The target was a plasmid stabilization protein from the Nitrospinae/Tectomicrobia group.

Target sequence: MIPVIFHQDAEAELKEAIAYYERQRAGLGISFQTEVEEAVQLIQQNPRRFPRHHEFGLRGYQTKRFPYTIFYLELDEAAWIVAVAHQRRRPGYWAHRISM

Starting antibody Fv, with its heavy (H:) and light (L:) chains each numbered sequentially: VH: QVQLQESGPGLVKPSETLSLTCTVSGGSVSSRNAIWGWIRQPPGKGLEWIGSIYGEEITFYNPSLKSRVTISVDTSKNQFSLKMNSMTAADTAVYYCARANPPGVLPSKSSGIPPIGYWGQGTLVTVSS VL: QSALTQPPSVSGAPGQRVAISCTGSSANIGAGYAVHWYQQLPRTAPKLLIYGNSNRPSGVPDRFSGSQSGTSASLVITGLQPEDEADYFCQSWDSSLGAPVFGTGTKVTVL

Predicted structure:
């Protein structure tokens, strides 16, 4: 399994989403966190497992029970989680994370 | 260490297309640990970001320029390139190629763009009739 | 109209302290986007001087420091040296423009 690196803003998005769902119902934030952790493990086993998103070329995993897409890239020696994006957010709002 | 060198014409006629190439040495243009980009500076003025490419395919362009700009990679020559159509006198500038790293170095209490750690020496492009 | 405004010039004698402001807005620095600083010696390319508001890359002397507050950032040079005579540019992301933006630039003169 290769290491995973979260962009600081992606980590913040994850934490914010966990807190939001836990406020909606006890245990729901844990369920969201568990699904994201399982997706990250699949990415670590094979970073090419999920298809590239046609709009921006990053690979994306859509969560099954939640309206989130995990956008990531395969670095030379790691998987890089660029965004934990709610599907209703403007497409590409995270683009500055891989700009200069 | 990584070094960048621009090459291309110093003079371009109005309405023609600028084509610049950046040769990468001391590293690989295909590295997934690098973001490759172009910045320009009109004489005596400030810096303007033109665009960037990551992973040979993922491009981002300055919205004010994006209709005229293409950035691409040639792995066989270890180069990346800038194409800019419809040049005018306002496009006269020093053009720099550049490299930034993806955020493995996260700044405390902030979010933002990756910093530019490597710059080419720059090449002057004059648009003149 | 630049999204990041800097004074056109500042000056100081050797050994003195100079400060360079980078004034932004709620669309950039005020939204929490980090500020980077670049030094451009005469007739050379820019060089990364400060990143992430306050971090120095290896090889940059500790007389250079950066800070951010509100919608503005500041670069401070203490113990000013003749080799510090250069142009200095800040950089951040601007969400209104959808692009990285550079400041207008500041020429530092050593008297």
């Amino acid at each position: 399994m290769i290491p995973v690196i979260f962009h600081q803003d992606a980590e913040a998005e994850l934490k914010e989403a966990i807190a939001y769902y836990e406020r909606q119902r006890a245990g729901l934030g844990i369920s969201f966190q568990t699904e994201v952790e399982e997706a990250v493990q699949l990415i670590q086993q094979n970073p090419r497992r999920f298809p590239r998103h046609h709009e921006f070329g990053l690979r994306g995993y859509q969560t099954k029970r939640f309206p989130y897409t995990i956008f990531y890239l395969e670095l030379d020696e790691a998987a890089w989680i660029v965004a934990v994006a709610h599907q209703r957010r403007r497409p590409g709002y995270w683009a500055h994370r891989i700009s200069m | 260490q990584v070094q960048l060198q621009e090459s291309g014409p110093g003079l371009v006629k109005p309405s023609e297309t600028l084509s610049l190439t950046c040769t990468v040495s001391g590293g690989s243009v295909s590295s997934r640990n690098a973001i490759w980009g172009w910045i320009r500076q009109p004489p005596g003025k400030g810096l303007e970001w033109i665009g960037s490419i990551y992973g040979e395919e993922i491009t981002f362009y300055n919205p004010s320029l994006k209709s005229r700009v293409t950035i691409s990679v040639d792995t066989s020559k270890n180069q990346f390139s800038l194409k800019m159509n419809s040049m005018t006198a306002a496009d006269t500038a020093v053009y720099y190629c550049a490299r930034a790293n993806p955020p493995g170095v996260l700044p405390s209490k902030s979010s933002g763009i990756p910093p530019i750690g490597y710059w080419g020496q720059g090449t002057l492009v004059t648009v003149s009739s | 109209q630049s999204a990041l405004t800097q004074p056109p010039s500042v000056s100081g004698a050797p050994g003195q302290r100079v400060a360079i402001s980078c004034t932004g807005s709620s669309a950039n620095i005020g939204a929490g986007y980090a500020v980077h600083w670049y030094q451009q010696l005469p007739r050379t390319a820019p060089k990364l001087l400060i990143y992430g508001n306050s971090n120095r890359p290896s090889g940059v002397p500790d007389r250079f420091s950066g800070s951010q507050s509100g919608t503005s950032a500041s670069l401070v040079i203490t113990g000013l040296q003749p080799e510090d005579e250069a142009d200095y540019f800040c950089q951040s992301w601007d969400s209104s423009l959808g692009a990285p933006v550079f400041g207008t630039g500041t020429k530092v003169t050593v008297l």

All structures and binding effects described here were predicted by models and should not be taken as experimental results.

## Variant 1: H:S52Y

Against the starting design, the first reference, H:S52Y was predicted to make a far poorer binder. The small CDR-H2 serine had rested against target M100, the C-terminal residue. With tyrosine, the complex could not be modelled reliably, possibly because an aromatic ring crowded the space that received the target's tail.

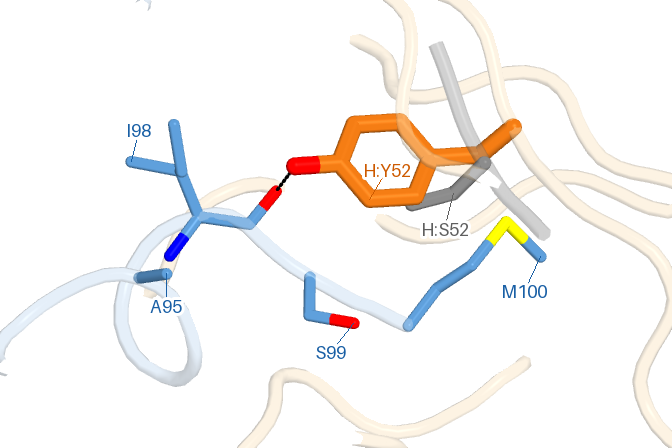
H:S52Y near target A95, I98, S99 and M100, with the old side chain gray, the new one orange and target residues blue. These views use one predicted model apiece and draw its polar contacts as dashes; the discussion ignores those that don't recur across predictions.

## Variant 2: H:A98R

The computed verdict on H:A98R was reduced binding. This CDR-H3 alanine had only grazed target M100, and the arginine variant yielded no dependable binding geometry. A long, charged side chain may have been hard to accommodate so near the methionine.

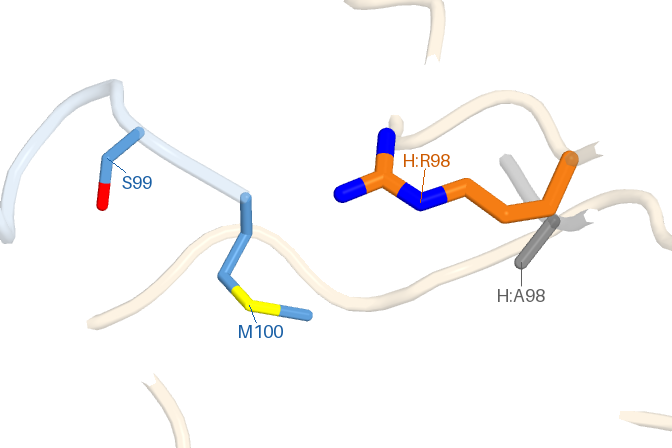
H:A98R beside target S99 and M100.

## Variant 3: H:R32V

For H:R32V, the predicted direction of binding was downward. In CDR-H1, the arginine had formed a salt bridge with target E74 and a backbone hydrogen bond to target D76. Valine still lay against target E74 and L75 but made neither bond, and neighboring H:S31 also released D76. These losses apparently outweighed any relief from removing a positive charge near target R48.

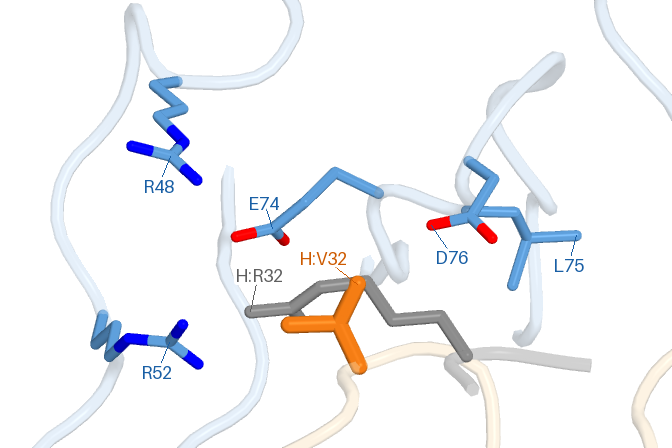
H:R32V with target R48, R52, E74, L75 and D76.

## Variant 4: H:E57G

H:E57G was predicted to leave binding about level with the reference. The CDR-H2 glutamate had made only marginal contact with target R52, and glycine made no lasting contact at all. Although the charges were complementary, the pairing seemed to contribute little.

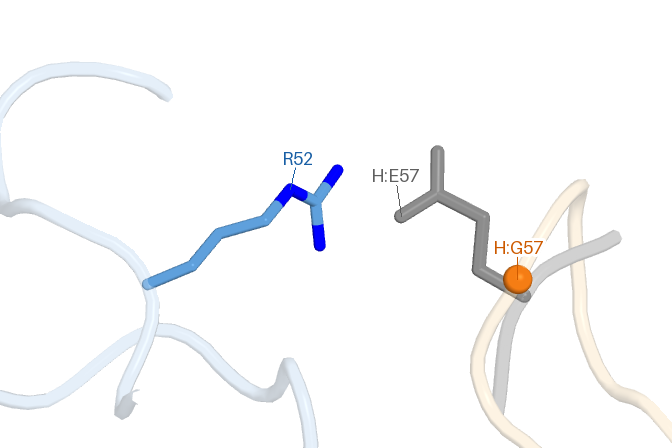
H:E57G near target R52.

## Variant 5: H:P103S

The modelled verdict on H:P103S was essentially unchanged binding. The CDR-H3 proline had leaned on target W80, whereas serine merely brushed target I5 and L75. Proline often stacks well against tryptophan, and the contacts did not explain why giving this up mattered so little.

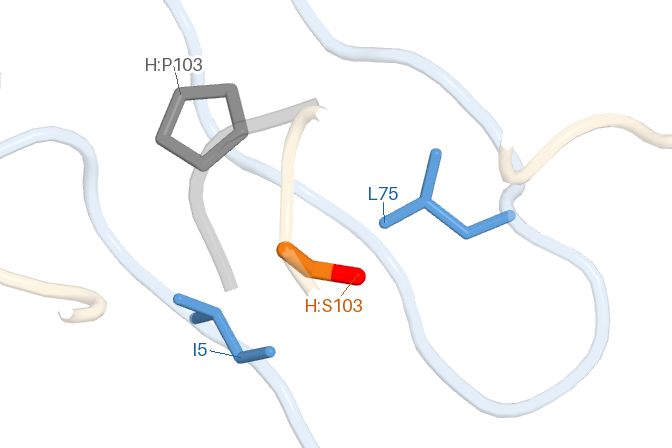
H:P103S with target I5 and L75, the old binder superimposed on the new pose.

## Variant 6: H:I35V

With H:I35V, predicted binding moved neither up nor down appreciably. The CDR-H1 isoleucine had touched target I98 and M100. Valine, one carbon shorter, kept only M100, while H:I58 gained contact with target F56. A smaller nonpolar side chain thus appeared sufficient here.

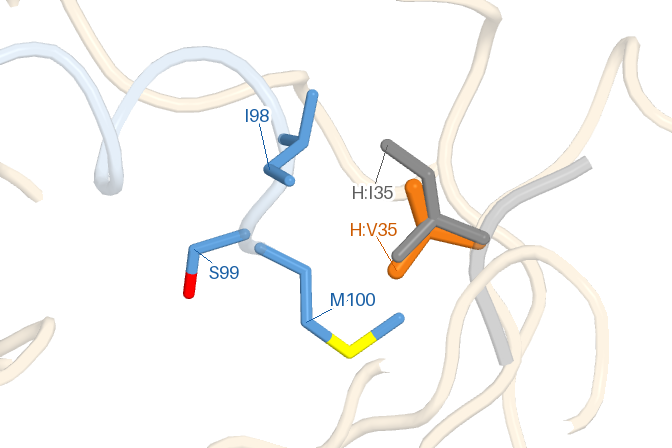
H:I35V beside target I98, S99 and M100.

## Variant 7: H:I35P

Against the reference, H:I35P was predicted to produce a far better binder. Like valine, proline kept target M100 and let go of I98. Elsewhere, H:Y54 settled against target W80 and H:E57 against target R52, while H:W49 and H:A100 lost contact with M100.

Since valine had been neutral, smaller size alone was an unlikely explanation. Proline's ring restricts the backbone and may have held this region in a favorable shape while still offering the methionine a nonpolar surface. This variant became the reference.

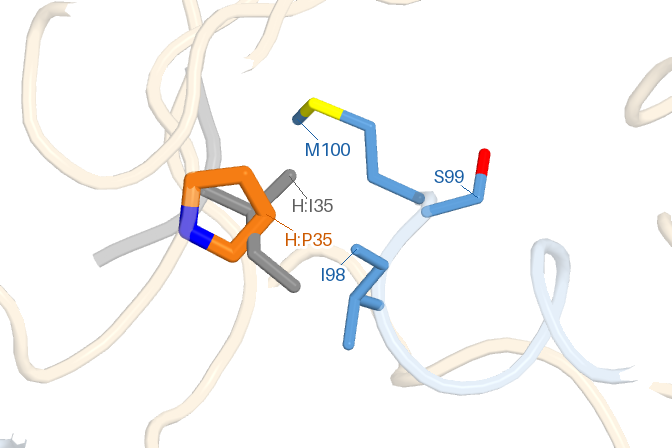
H:I35P beside target I98, S99 and M100.

## Variant 8: H:S110G

The verdict on H:S110G was little change in predicted binding. This CDR-H3 residue hydrogen-bonded to target Q8 through its backbone, which glycine did as well as serine, so the hydroxyl appeared dispensable. H:E57 parted from target R52 and H:I58 from target L58 without evident cost.

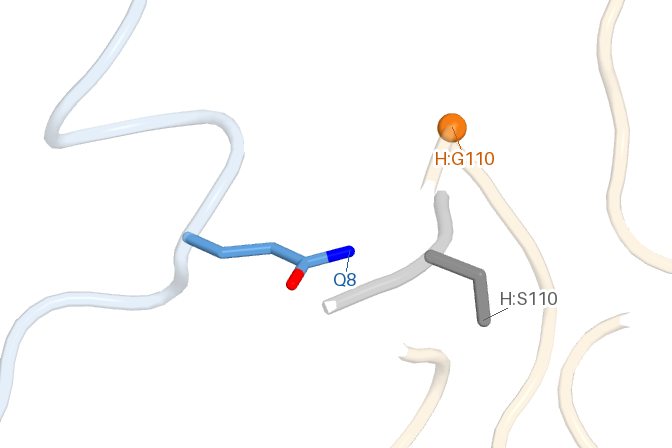
H:S110G near target Q8.

## Variant 9: H:R32K

For H:R32K, the computed trend in binding was roughly flat. In the current reference, arginine lay along target E74 and L75, hydrogen-bonded to the E74 backbone and sat near the like charge of target R52. Lysine formed a salt bridge with E74 and retained both the L75 contact and the backbone bond to target D76. Taken with the valine result, this suggested that the acidic patch suited a long, positive side chain of either kind.

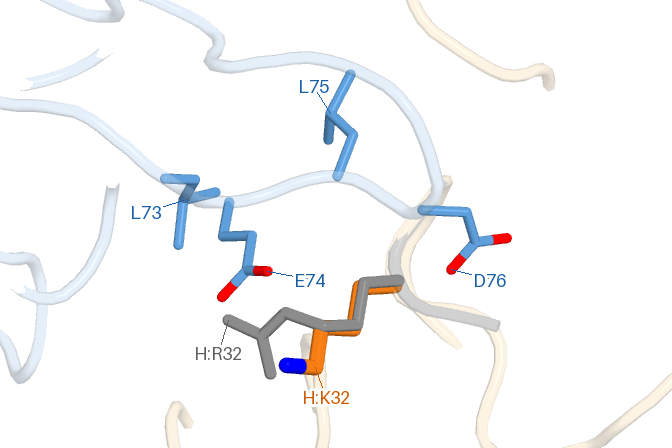
H:R32K with target L73, E74, L75 and D76.

## Variant 10: L:W93T

L:W93T was predicted to give a better binder than the reference. The CDR-L3 tryptophan had pressed against target H96, whereas threonine hydrogen-bonded to that residue's backbone. H:W49 now met target S99 and M100, and H:S52 exchanged its M100 contact for a hydrogen bond to the S99 backbone.

Contacts of H:Y54 with target W80 and H:I113 with H96 were lost. On balance, removing the bulky ring may have let the target's tail seat better between the chains. The substitution was carried forward alongside H:I35P.

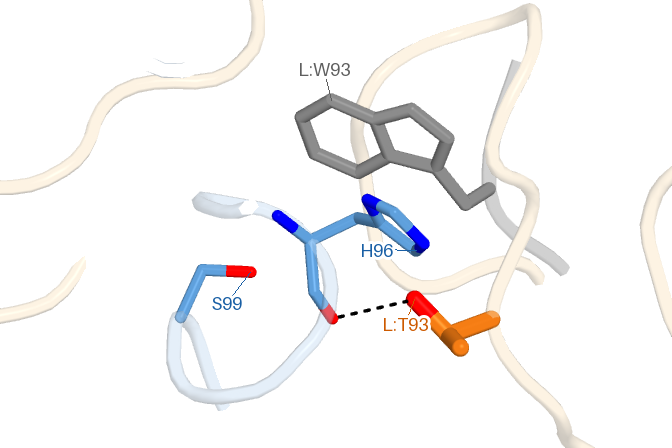
L:W93T with target H96 and S99.

## Variant 11: L:D94E

The computed verdict on L:D94E was greatly reduced binding. The CDR-L3 aspartate had scarcely reached target H96, and glutamate had no persistent partner on the target. H:S52 and H:Y54 lost their hydrogen bonds to the backbone of target S99 and I98, respectively, and new contacts, including a bond from L:G98 to S99, apparently did not compensate. The charge was conserved, so the extra methylene may have acted indirectly by disturbing the loop.

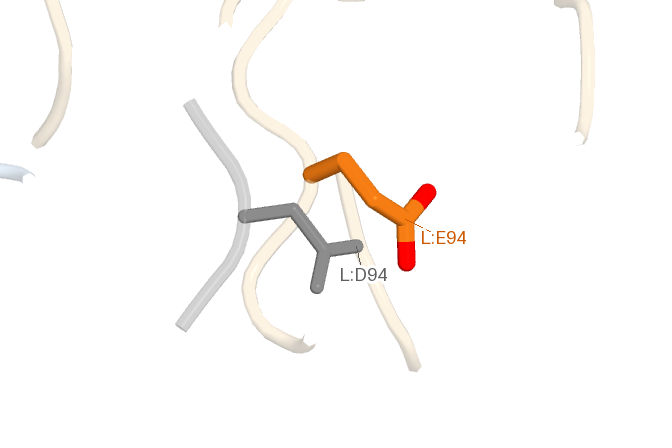
L:D94E, with no target residue close enough to be drawn.

## Variant 12: H:P114G

With H:P114G, predicted binding went up. By this stage the CDR-H3 proline only skimmed target W80 and M100, and glycine made no stable contact itself. Nearby H:S111, however, gained hydrogen bonds to the backbone of target F6 and to W80, and H:S52 regained M100. Bonds from H:G112 to target H7 and L:T93 to target H96 disappeared.

Glycine's flexibility plausibly let the loop fit more closely against the target's strands. This variant became the reference.

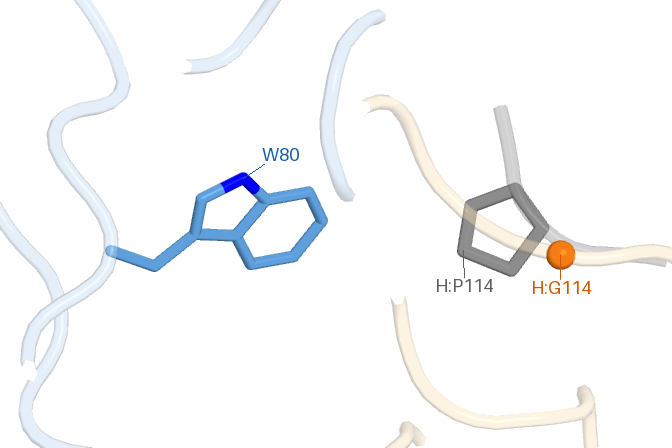
H:P114G near target W80.

## Variant 13: H:P35T

Against the reference, H:P35T was predicted to leave a much poorer binder. Proline had supported target M100, and with threonine no trustworthy complex emerged. Threonine resembles the earlier, tolerated valine in shape, although the two were tested in different backgrounds. It probably suffered both from losing the ring's constraint and from placing a hydroxyl beside the methionine.

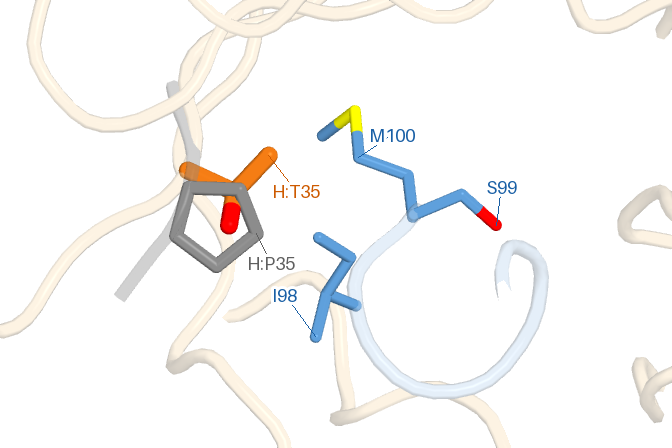
H:P35T beside target I98, S99 and M100.

## Variant 14: H:F60D

The verdict on H:F60D was a large fall in predicted binding. The CDR-H2 phenylalanine had covered target F56, A95, I98 and S99, a mostly nonpolar surface. Aspartate touched only target H96 and S99, hydrogen-bonding to the latter. H:P35 shifted from target M100 to S99, and H:S52 and H:Y54 lost their bonds to the tail's backbone. A small carboxylate seemed unable to replace the ring's hydrophobic coverage.

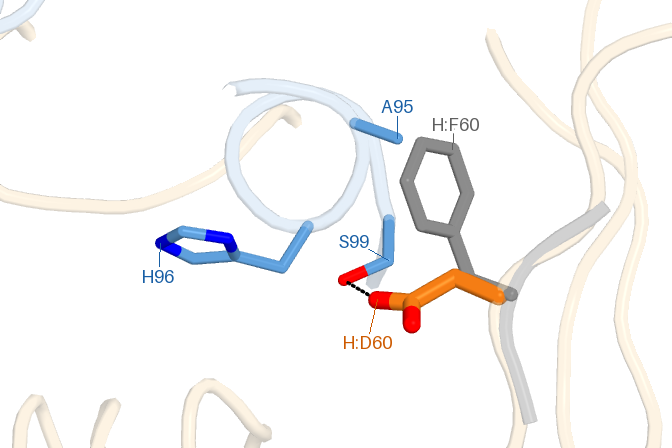
H:F60D with target A95, H96 and S99, the old binder superimposed on the new pose.

## Variant 15: H:N33L

For H:N33L, the modelled direction of binding was downward. The CDR-H1 asparagine had hydrogen-bonded to both the side chain and the backbone of target D76. Leucine stayed in contact but could bond only through its own backbone. H:R32 also lost its bond to the target E74 backbone, and H:S111 its bond to target W80. The amide's polarity therefore seemed to matter more than its size.

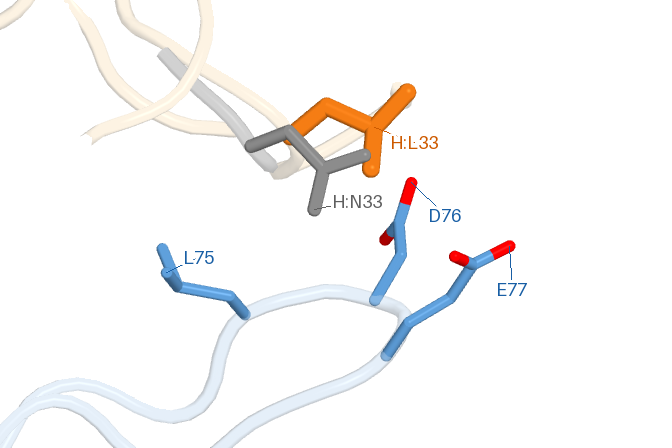
H:N33L with target L75, D76 and E77.

## What the target wanted from a binder

The best design was variant 12, which combined H:I35P, L:W93T and H:P114G. It was predicted to bind far better than the starting design, with a confidently modelled interface.

Final sequence: VH: QVQLQESGPGLVKPSETLSLTCTVSGGSVSSRNAPWGWIRQPPGKGLEWIGSIYGEEITFYNPSLKSRVTISVDTSKNQFSLKMNSMTAADTAVYYCARANPPGVLPSKSSGIGPIGYWGQGTLVTVSS VL: QSALTQPPSVSGAPGQRVAISCTGSSANIGAGYAVHWYQQLPRTAPKLLIYGNSNRPSGVPDRFSGSQSGTSASLVITGLQPEDEADYFCQSTDSSLGAPVFGTGTKVTVL

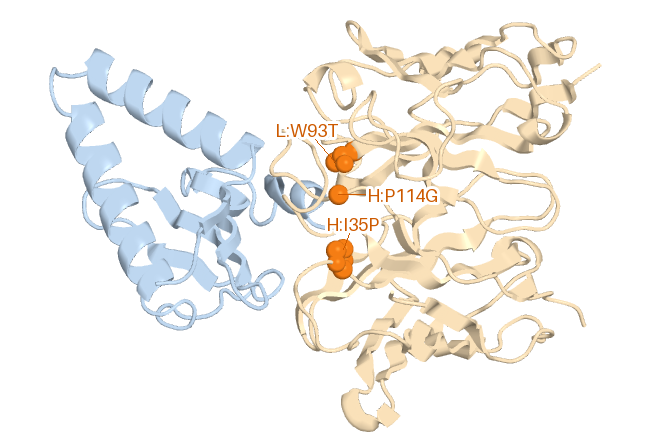
The final complex, with the target pale blue, the binder pale orange and side chains that differ from the start as orange spheres.

The predictions favored a close, largely nonpolar cradle for the target's tail. H:P35, H:W49, H:I113, H:I116 and L:P100 surrounded target M100, while H:S52 and H:Y54 hydrogen-bonded to the backbone just before it. Proline did best at H:35, and the aromatic H:F60 suited the patch around target F56 and I98. Beside target H96, the compact L:T93 was preferred to tryptophan.

At target E74 and D76, the models favored arginine or lysine at H:32 and a hydrogen-bonding amide at H:33. In CDR-H3 they preferred glycine at H:114, with H:S111 reaching target F6 and W80. H:57, H:103 and H:110 tolerated the small replacements tried.

The predictions argued against bulk at H:52 or H:98, polar replacements at H:35 or H:60, and aliphatic ones at H:32 or H:33. They also disfavored lengthening L:D94, even though it made little direct contact with the target.